The target was a Crp/Fnr family transcriptional regulator from Leadbetterella byssophila.

Target sequence: MKNFALDTYAQCFIISATNLHKTMYAPIIQHVPKGMILSKPGQIYLVKKGVVREFITLNSGDEVTTQMIPEKEYFFCSSKSSRQKYQVLEASILQRMENPGPRELTSILEETLSRIELRAELLKLKRPGERLETFEKQYPNLCNRVPHYHVASLLNITPQTLSRIRRIRALRKRPPS

Starting minibinder: MNFRELMILLIKLLGPAELKKAKKILKKAIKIYEEAKKNSKDPSDKEFYEAAIEALKDIYKEAKKLS

A model of the two together, with the target as the first chain:
Amino acid sequence: MKNFALDTYAQCFIISATNLHKTMYAPIIQHVPKGMILSKPGQIYLVKKGVVREFITLNSGDEVTTQMIPEKEYFFCSSKSSRQKYQVLEASILQRMENPGPRELTSILEETLSRIELRAELLKLKRPGERLETFEKQYPNLCNRVPHYHVASLLNITPQTLSRIRRIRALRKRPPS
Amino acid sequence: MNFRELMILLIKLLGPAELKKAKKILKKAIKIYEEAKKNSKDPSDKEFYEAAIEALKDIYKEAKKLS
Repeated sequence: MKNFALDTYAQCFIISATNLHKTMYAPIIQHVPKGMILSKPGQIYLVKKGVVREFITLNSGDEVTTQMIPEKEYFFCSSKSSRQKYQVLEASILQRMENPGPRELTSILEETLSRIELRAELLKLKRPGERLETFEKQYPNLCNRVPHYHVASLLNITPQTLSRIRRIRALRKRPPS
Repeated sequence: MNFRELMILLIKLLGPAELKKAKKILKKAIKIYEEAKKNSKDPSDKEFYEAAIEALKDIYKEAKKLS
């Protein structure tokens, strides 16, 4: 059985102290306008309101959306050297975490792994309609809130394909009378 | 600190049950992404899958060391 090591707690304190030092003068509650790419790496955020996407830019220049981060979830805005970037998809309220404890750090990990698992499940599905259905089951209100081309990117389908399957789904939801 | 380094550090916080679950998620994701890369005809998709696989394998390797 592997136990939580005291050395690991010391490393978490070092992360917290480093983050506090780097963020001592930034506001705890930040109102961030739609479309802004977060520029202060090394910050831990809680999404109080809004939606953030994680994306990477390929060598081709194409952007690929890898996670959607909704209200009540944490994320780590990684360093400038990281491939992962974070962009606010609607006007958002972010809470900067000055002194995250082990519980908050564990939540960051668990939520990030859950988002990774979701993307893997989406990619395993062969039909775009099933991908959208699975996404909407996990995030029932999100597809209508964010630019559809970012949803299409997360689902690894074209925006045209997404528009088509949304149209088909809307027709099927009309009651037969 | 980059995303990979943070994930590795955070995995050290997990208890045995959570670590086992994290390893399962990582192994599943790697397998799915490898399969997607193999079946993809789009060079941009292949590049993305390779980058994701590399990052996930690094994290998984560290999770295995803790087991």

All structures and effects on binding described here came from computation, not from experiment.

## Trial 1: Leu10Gln and Leu13His

Both substitutions fell in the binder's first helix, where Leu10 had rested against target Leu105, Ile108 and Leu109, and Leu13 against target Thr8, Cys12 and Leu105. The pair was expected to lower affinity sharply. No reliable complex emerged, probably because polar side chains suited this largely hydrophobic patch poorly.

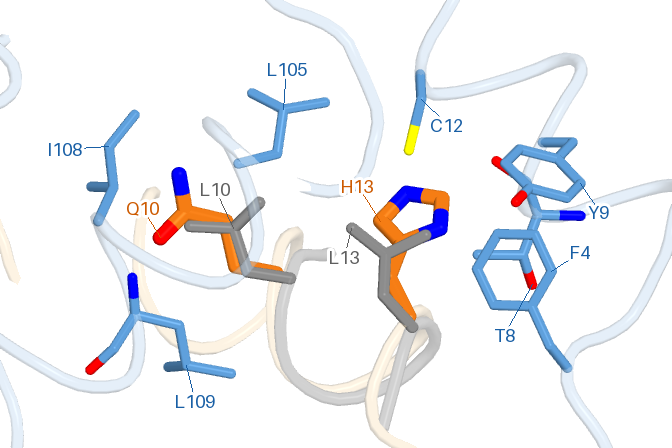
Leu10Gln and Leu13His overlaid on the parent pose near target Leu105, Ile108 and Leu109, with old side chains gray, new ones orange and target residues blue. The close-ups each come from a single predicted structure, whose polar contacts are dashed; the text goes by what most predictions agree on, which may be fewer bonds.

## Trial 2: Asp45Asn and Ala51Ser

In the binder's third helix, Asp45 had only grazed target Asn156, and Ala51 target Arg83. The binding outlook was likely positive, and the variant became the parent sequence. Ser51 hydrogen-bonded to Arg83, Asn45 remained peripheral, and binder Ile25 gained contact with target Leu113. The hydrogen bond may have helped, though neither substitution was tested alone.

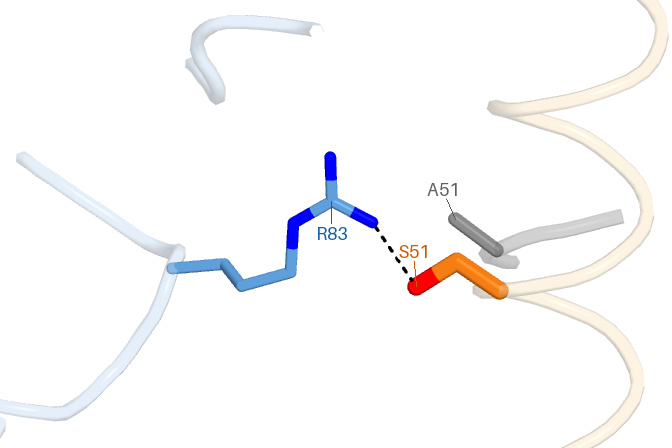
Ala51Ser beside target Arg83.

## Trial 3: Phe3Leu, Lys28Glu, Ile32Leu and Glu47Met

Binder Phe3 had touched target Gln84 and Thr112. In the second helix, Lys28 had formed salt bridges with target Glu117 and Glu121, while Ile32 met target Ala120, Leu123 and Lys124. Binder Glu47 had engaged target Leu58, Asn59 and Arg83, hydrogen-bonding to the asparagine and pairing with the arginine.

On this prediction, the substitutions would make binding much weaker. The complex could not be modelled confidently. Reversing a charge beside target glutamates and removing Glu47's polar group were plausible causes.

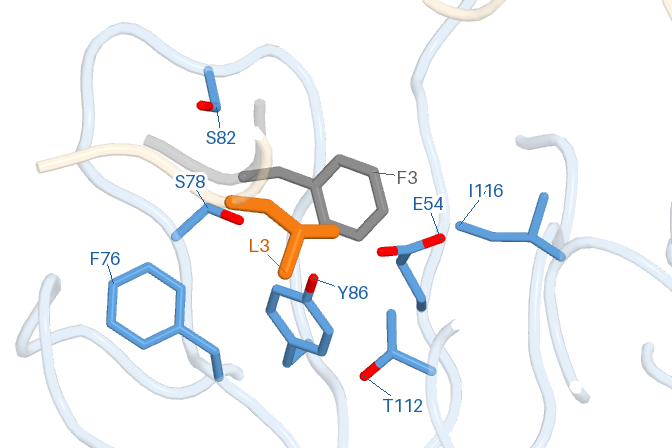
Phe3Leu among target Phe76, Tyr86 and Thr112.

## Trial 4: Met7Leu and Leu10Val

Along the first helix, binder Met7 had reached target Leu109, Thr112 and Leu113, and binder Leu10 had met target Leu105 and Leu109. These substitutions were expected to cut affinity severely, and gave no dependable pose. Both kept hydrophobic character but shortened the side chain, suggesting that reach and shape mattered here.

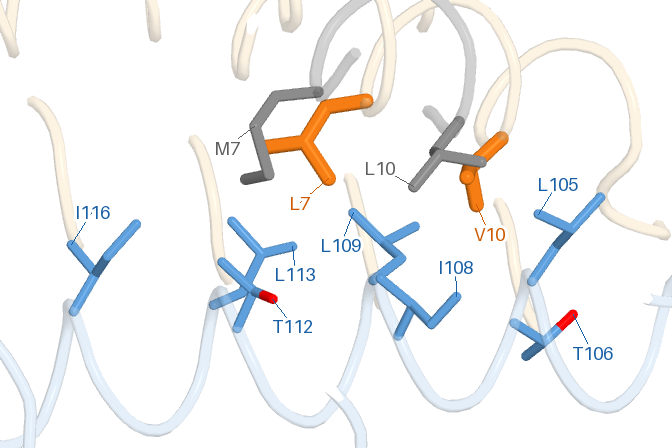
Met7Leu and Leu10Val facing target Leu105, Leu109, Thr112 and Leu113.

## Trial 5: Met1Phe and Glu18Leu

Binder Met1 had lain against target Ile15, its backbone hydrogen-bonded to target Ser79. Glu18, in the second helix, had sat near the like-charged target Glu110. The binding outlook was strongly negative.

Phe1 kept the backbone bonds and met target Phe13 and Phe76, while Leu18 touched Glu110. However, binder Leu13 lost target Thr8 and Leu105. The ring may have disturbed nearby packing, outweighing any relief of charge repulsion, but the two effects were not separated.

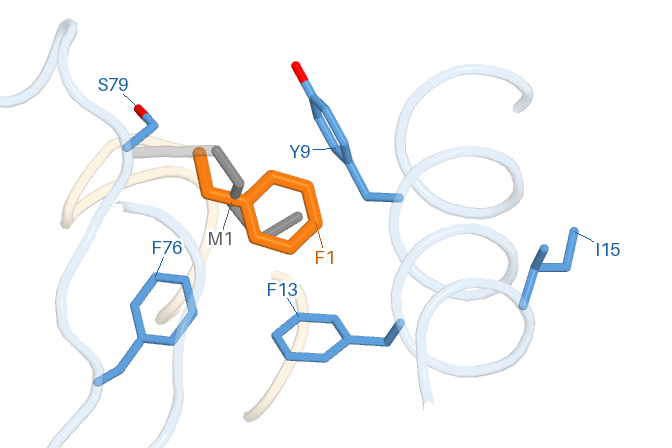
Met1Phe near target Phe13, Ile15, Phe76 and Ser79.

## Trial 6: Leu10Val

This substitution was made alone, at the first-helix leucine that contacted target Leu105 and Leu109. On this prediction, it would make binding far weaker. The binder adopted a different pose, with Val10 touching only Leu105. Valine was probably too short to span the patch, and could by itself have explained trial 4.

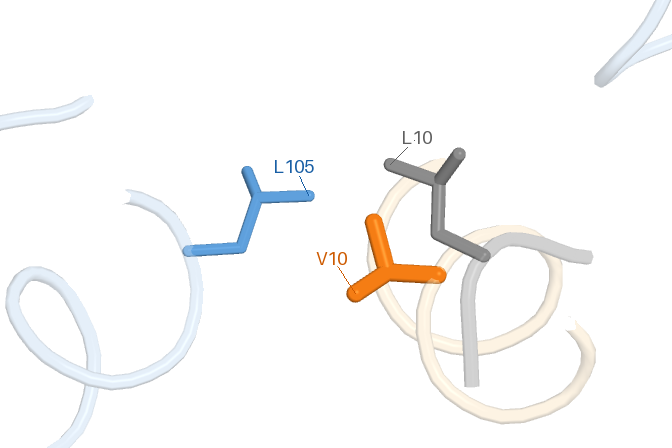
Leu10Val beside target Leu105, with the old binder overlaid on the new pose.

## Trial 7: Met1Asn

The binder's N-terminal methionine had combined packing on target Ile15 with backbone bonds to target Ser79. Asparagine was expected to lower affinity. It merely brushed target Ser81 and Ser82, the backbone bonds disappeared, and binder Phe3 lost target Gln84. A flexible hydrophobic side chain had apparently helped hold the terminus in place.

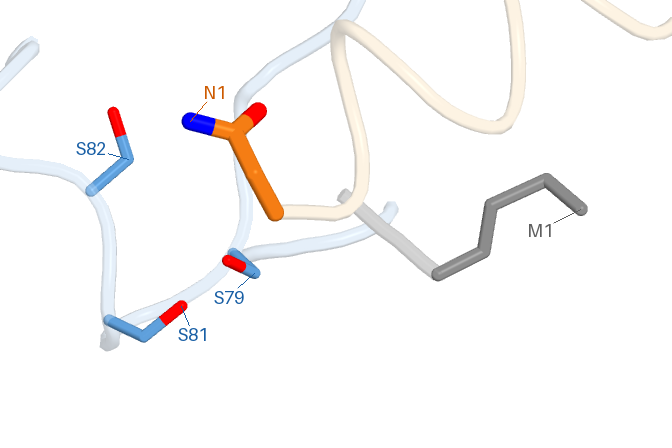
Met1Asn near target Ser79, Ser81 and Ser82, with the old binder overlaid on the new pose.

## Trial 8: Met7Asn

Met7 had extended from the binder's first helix across target Leu109, Thr112 and Leu113. With asparagine there, the binding outlook was strongly negative. Asn7 retained only Leu109, and a new contact between binder Phe3 and target Ile116 did not compensate. A short polar group probably covered this nonpolar surface poorly.

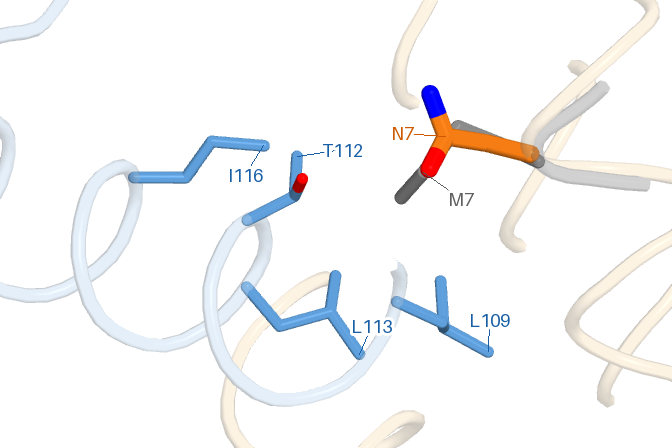
Met7Asn opposite target Leu109, Thr112, Leu113 and Ile116.

## Trial 9: Ser51Ile

Ser51, in the binder's third helix, had hydrogen-bonded to target Arg83. On this prediction, isoleucine would make binding much stronger, and the variant became the parent sequence. Ile51 nestled against target Ile56 and Arg83, while binder Ala36 gained contact with target Leu123. Filling this space with hydrophobic bulk appeared to be worth more than serine's hydrogen bond.

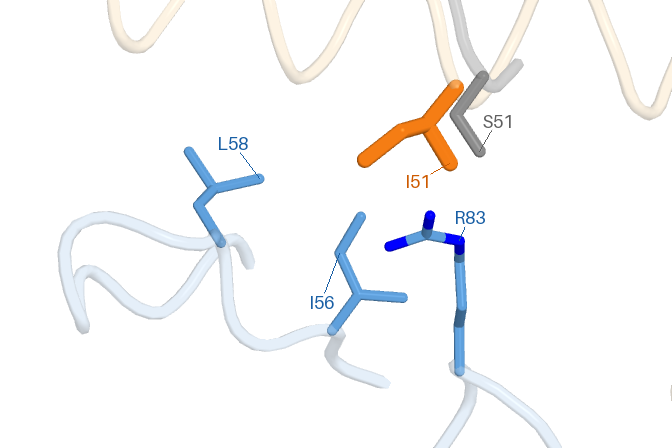
Ser51Ile beside target Ile56, Leu58 and Arg83.

## Trial 10: Phe48Glu

From the third helix, binder Phe48 had covered target Ile56, Leu58, Val64, Thr66 and Arg119. Glutamate was expected to leave affinity about intact, and the parent sequence was retained. Glu48 kept Ile56 and Val64 and formed a salt bridge with Arg119, while binder Glu47 paired with target Arg83. Charge pairing seemingly offset the lost aromatic packing.

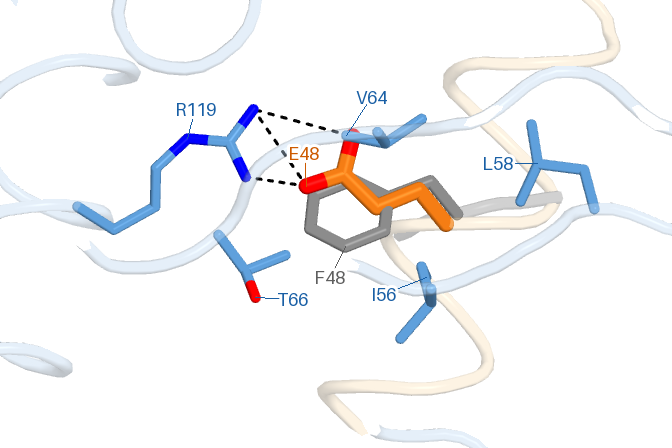
Phe48Glu among target Ile56, Leu58, Val64, Thr66 and Arg119.

## Trial 11: Leu14Phe and Ile25Leu

Binder Leu14, in the loop after the first helix, had touched target Leu109, and Ile25 in the second helix had touched target Leu113 and Glu117. The binding outlook was strongly negative, with no credible pose. Both replacements were hydrophobic, so a mismatch in shape seemed likely, though it could not be assigned to either position.

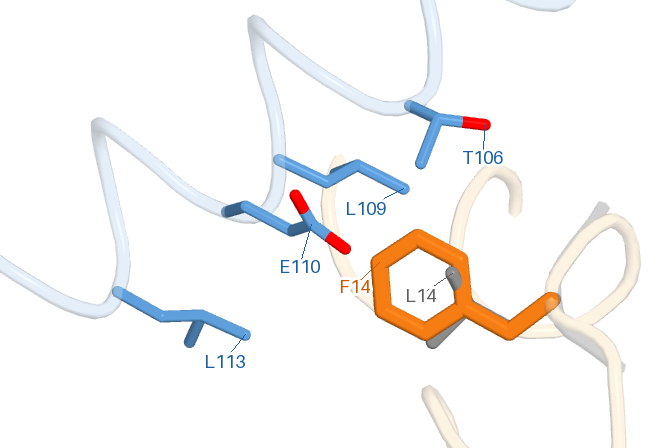
Leu14Phe near target Thr106, Leu109, Glu110 and Leu113.

## Trial 12: Phe3Leu, Leu9Met, Leu14Glu and Ile25Tyr

In the parent sequence, Phe3 had met target Gln84 and Thr112, and Leu9 target Phe13 and Ile14. Binder Leu14 and Ile25 had lain along the target helix bearing Leu109, Leu113 and Glu117. On this prediction, the substitutions would make binding far weaker. Without a trustworthy complex the cause remained uncertain, but a charge beside Leu109 and a bulky ring beside Leu113 were both suspect.

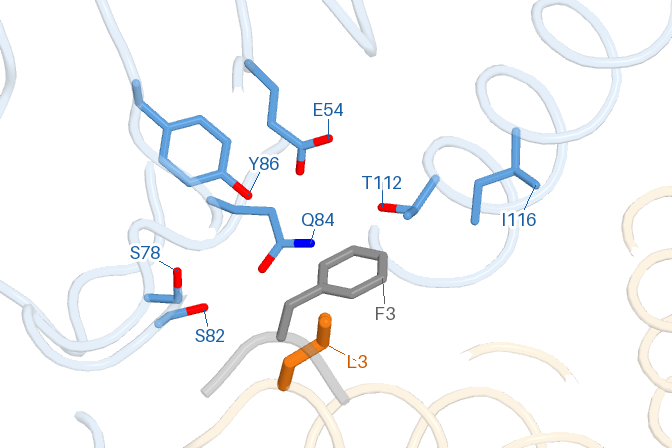
Phe3Leu overlaid on the parent pose near target Gln84, Tyr86 and Thr112.

## Trial 13: Asn2Thr, Phe3Leu, Leu6Phe and Phe48Glu

Near the binder's N-terminus, Asn2 had touched target Ser82, Phe3 target Gln84 and Thr112, and Leu6 target Phe76. Binder Phe48 had covered the target patch around Val64 and Arg119. The combination was expected to raise affinity, and it became the parent sequence.

Thr2 kept Ser82, Leu3 kept Gln84, and Glu48 again paired with Arg119. Phe6 reached target Ile44 and Ile108 as well as Phe76, and binder Met7 added target Ile116. Since Phe48Glu alone had been neutral, the gain probably came from the N-terminal group, perhaps through fuller packing at position 6. Phe3Leu was tolerated here, making it a less likely culprit in trials 3 and 12.

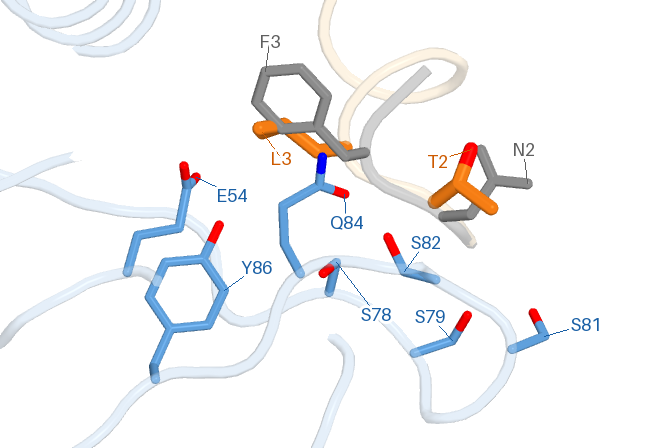
Asn2Thr and Phe3Leu near target Ser82, Gln84 and Tyr86.

## Trial 14: Leu14Tyr and Asn45Val

Binder Leu14 had rested on target Thr106 and Leu109, whereas binder Asn45 had scarcely reached target Asn156. The binding outlook was strongly negative. The pose changed, placing Tyr14 against target Gly101 and Pro102, and Val45 against target Leu123. As in trial 11, a ring may have fitted poorly at position 14, although it was never tested alone.

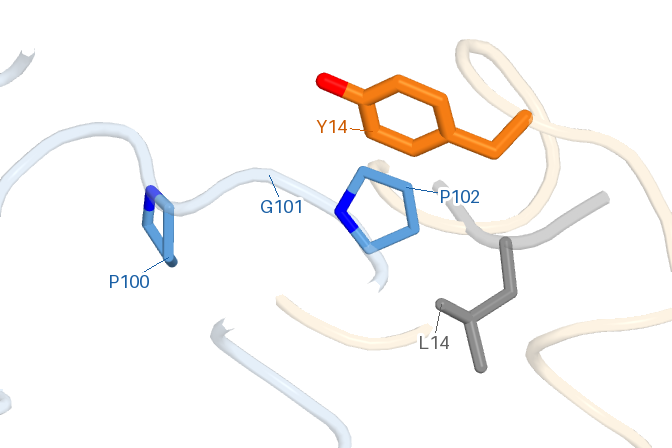
Leu14Tyr beside target Pro100, Gly101 and Pro102, with the old binder overlaid on the new pose.

## Trial 15: Phe6His, Leu13Met, Ile25Thr and Tyr33Gln

In the binder's first helix, Phe6 had contacted target Ile44, Phe76 and Ile108, and Leu13 target Asp7 and Leu105. In its second, Ile25 had met target Leu113 and Glu117, and Tyr33 target Ala120 and Leu123. On this prediction, the substitutions would make binding much weaker. No convincing pose was found, plausibly because histidine, threonine and glutamine together stripped too much nonpolar surface from the interface.

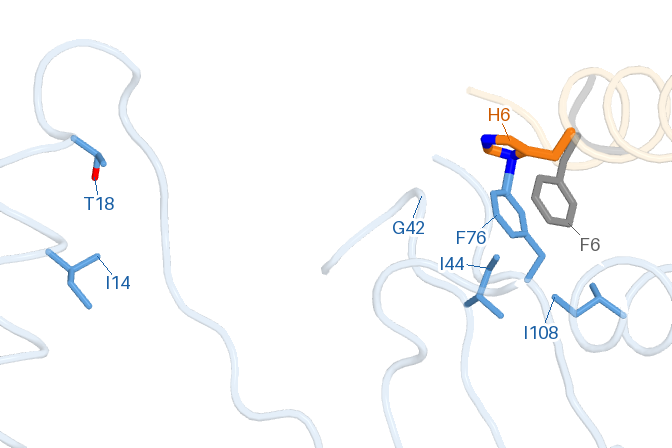
Phe6His among target Ile14, Ile44, Phe76 and Ile108.

## Trial 16: Leu3Lys, Ile11Leu, Asn45Asp and Glu48Phe

Binder Leu3 had touched target Gln84, and Ile11 target Leu109. In the third helix, Asn45 had skimmed target Asn156, while Glu48 met target Val64 and paired with target Arg119. The substitutions were expected to leave affinity essentially intact, and were not carried forward.

Lys3 formed a salt bridge with target Glu54, and Phe48 recovered its broad packing at the expense of the Arg119 salt bridge. Leu11 and Asp45 hardly touched the target. Gains and losses may have cancelled.

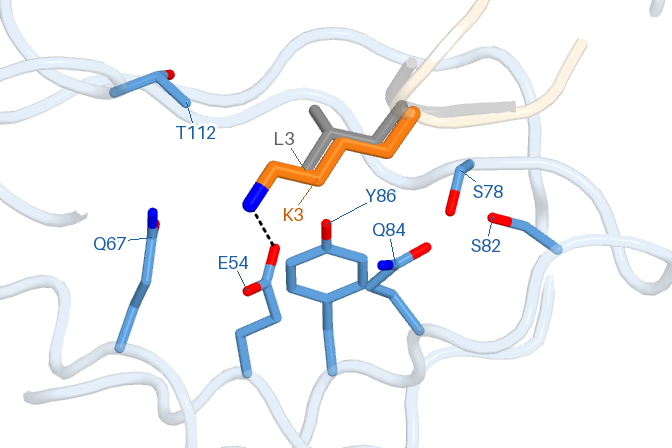
Leu3Lys near target Glu54, Ser82 and Gln84.

## What the predictions favored

The best design came from trial 13 and was predicted to bind much more strongly than the start, with a confidently modelled interface. It carried Asn2Thr, Phe3Leu, Leu6Phe, Asp45Asn, Phe48Glu and Ala51Ile.

Final sequence: MTLREFMILLIKLLGPAELKKAKKILKKAIKIYEEAKKNSKDPSNKEEYEIAIEALKDIYKEAKKLS

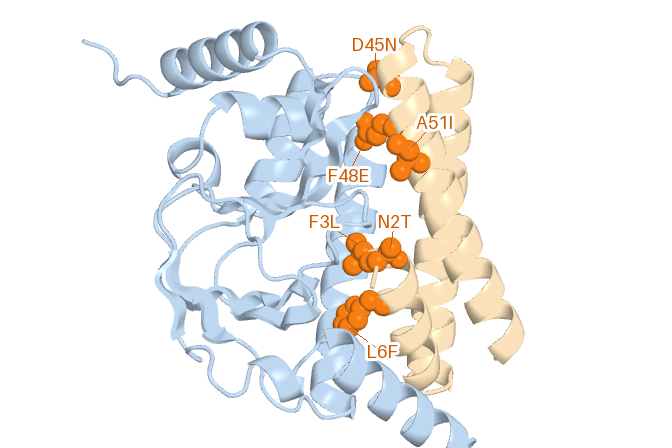
The final complex, with the target pale blue, the binder pale orange and side chains differing from the start as orange spheres.

The predictions favored closely fitted hydrophobic side chains along the target helix from Leu105 to Leu123. Binder Met7 and Leu10 were central, and shorter or polar replacements fared badly. Met1 appeared to secure the backbone bonds to target Ser79. Isoleucine at binder position 51, near target Ile56 and Arg83, gave the only large gain from a single substitution.

Evidence from combined substitutions, and therefore less certain, favored phenylalanine at binder position 6 and keeping Leu13, Leu14, Ile25, Ile32 and Tyr33. It also supported binder Lys28 facing target Glu117 and Glu121, and binder Glu47 beside target Asn59. There was more freedom at position 48, which accepted aromatic packing or a salt bridge to target Arg119, and apparently at position 3, which accommodated phenylalanine, leucine or lysine.

The changes to avoid, on these predictions, were polar groups on the hydrophobic face, loss of reach at binder positions 7 and 10, and probably aromatic rings at positions 1 and 14 or a charge reversal at position 28.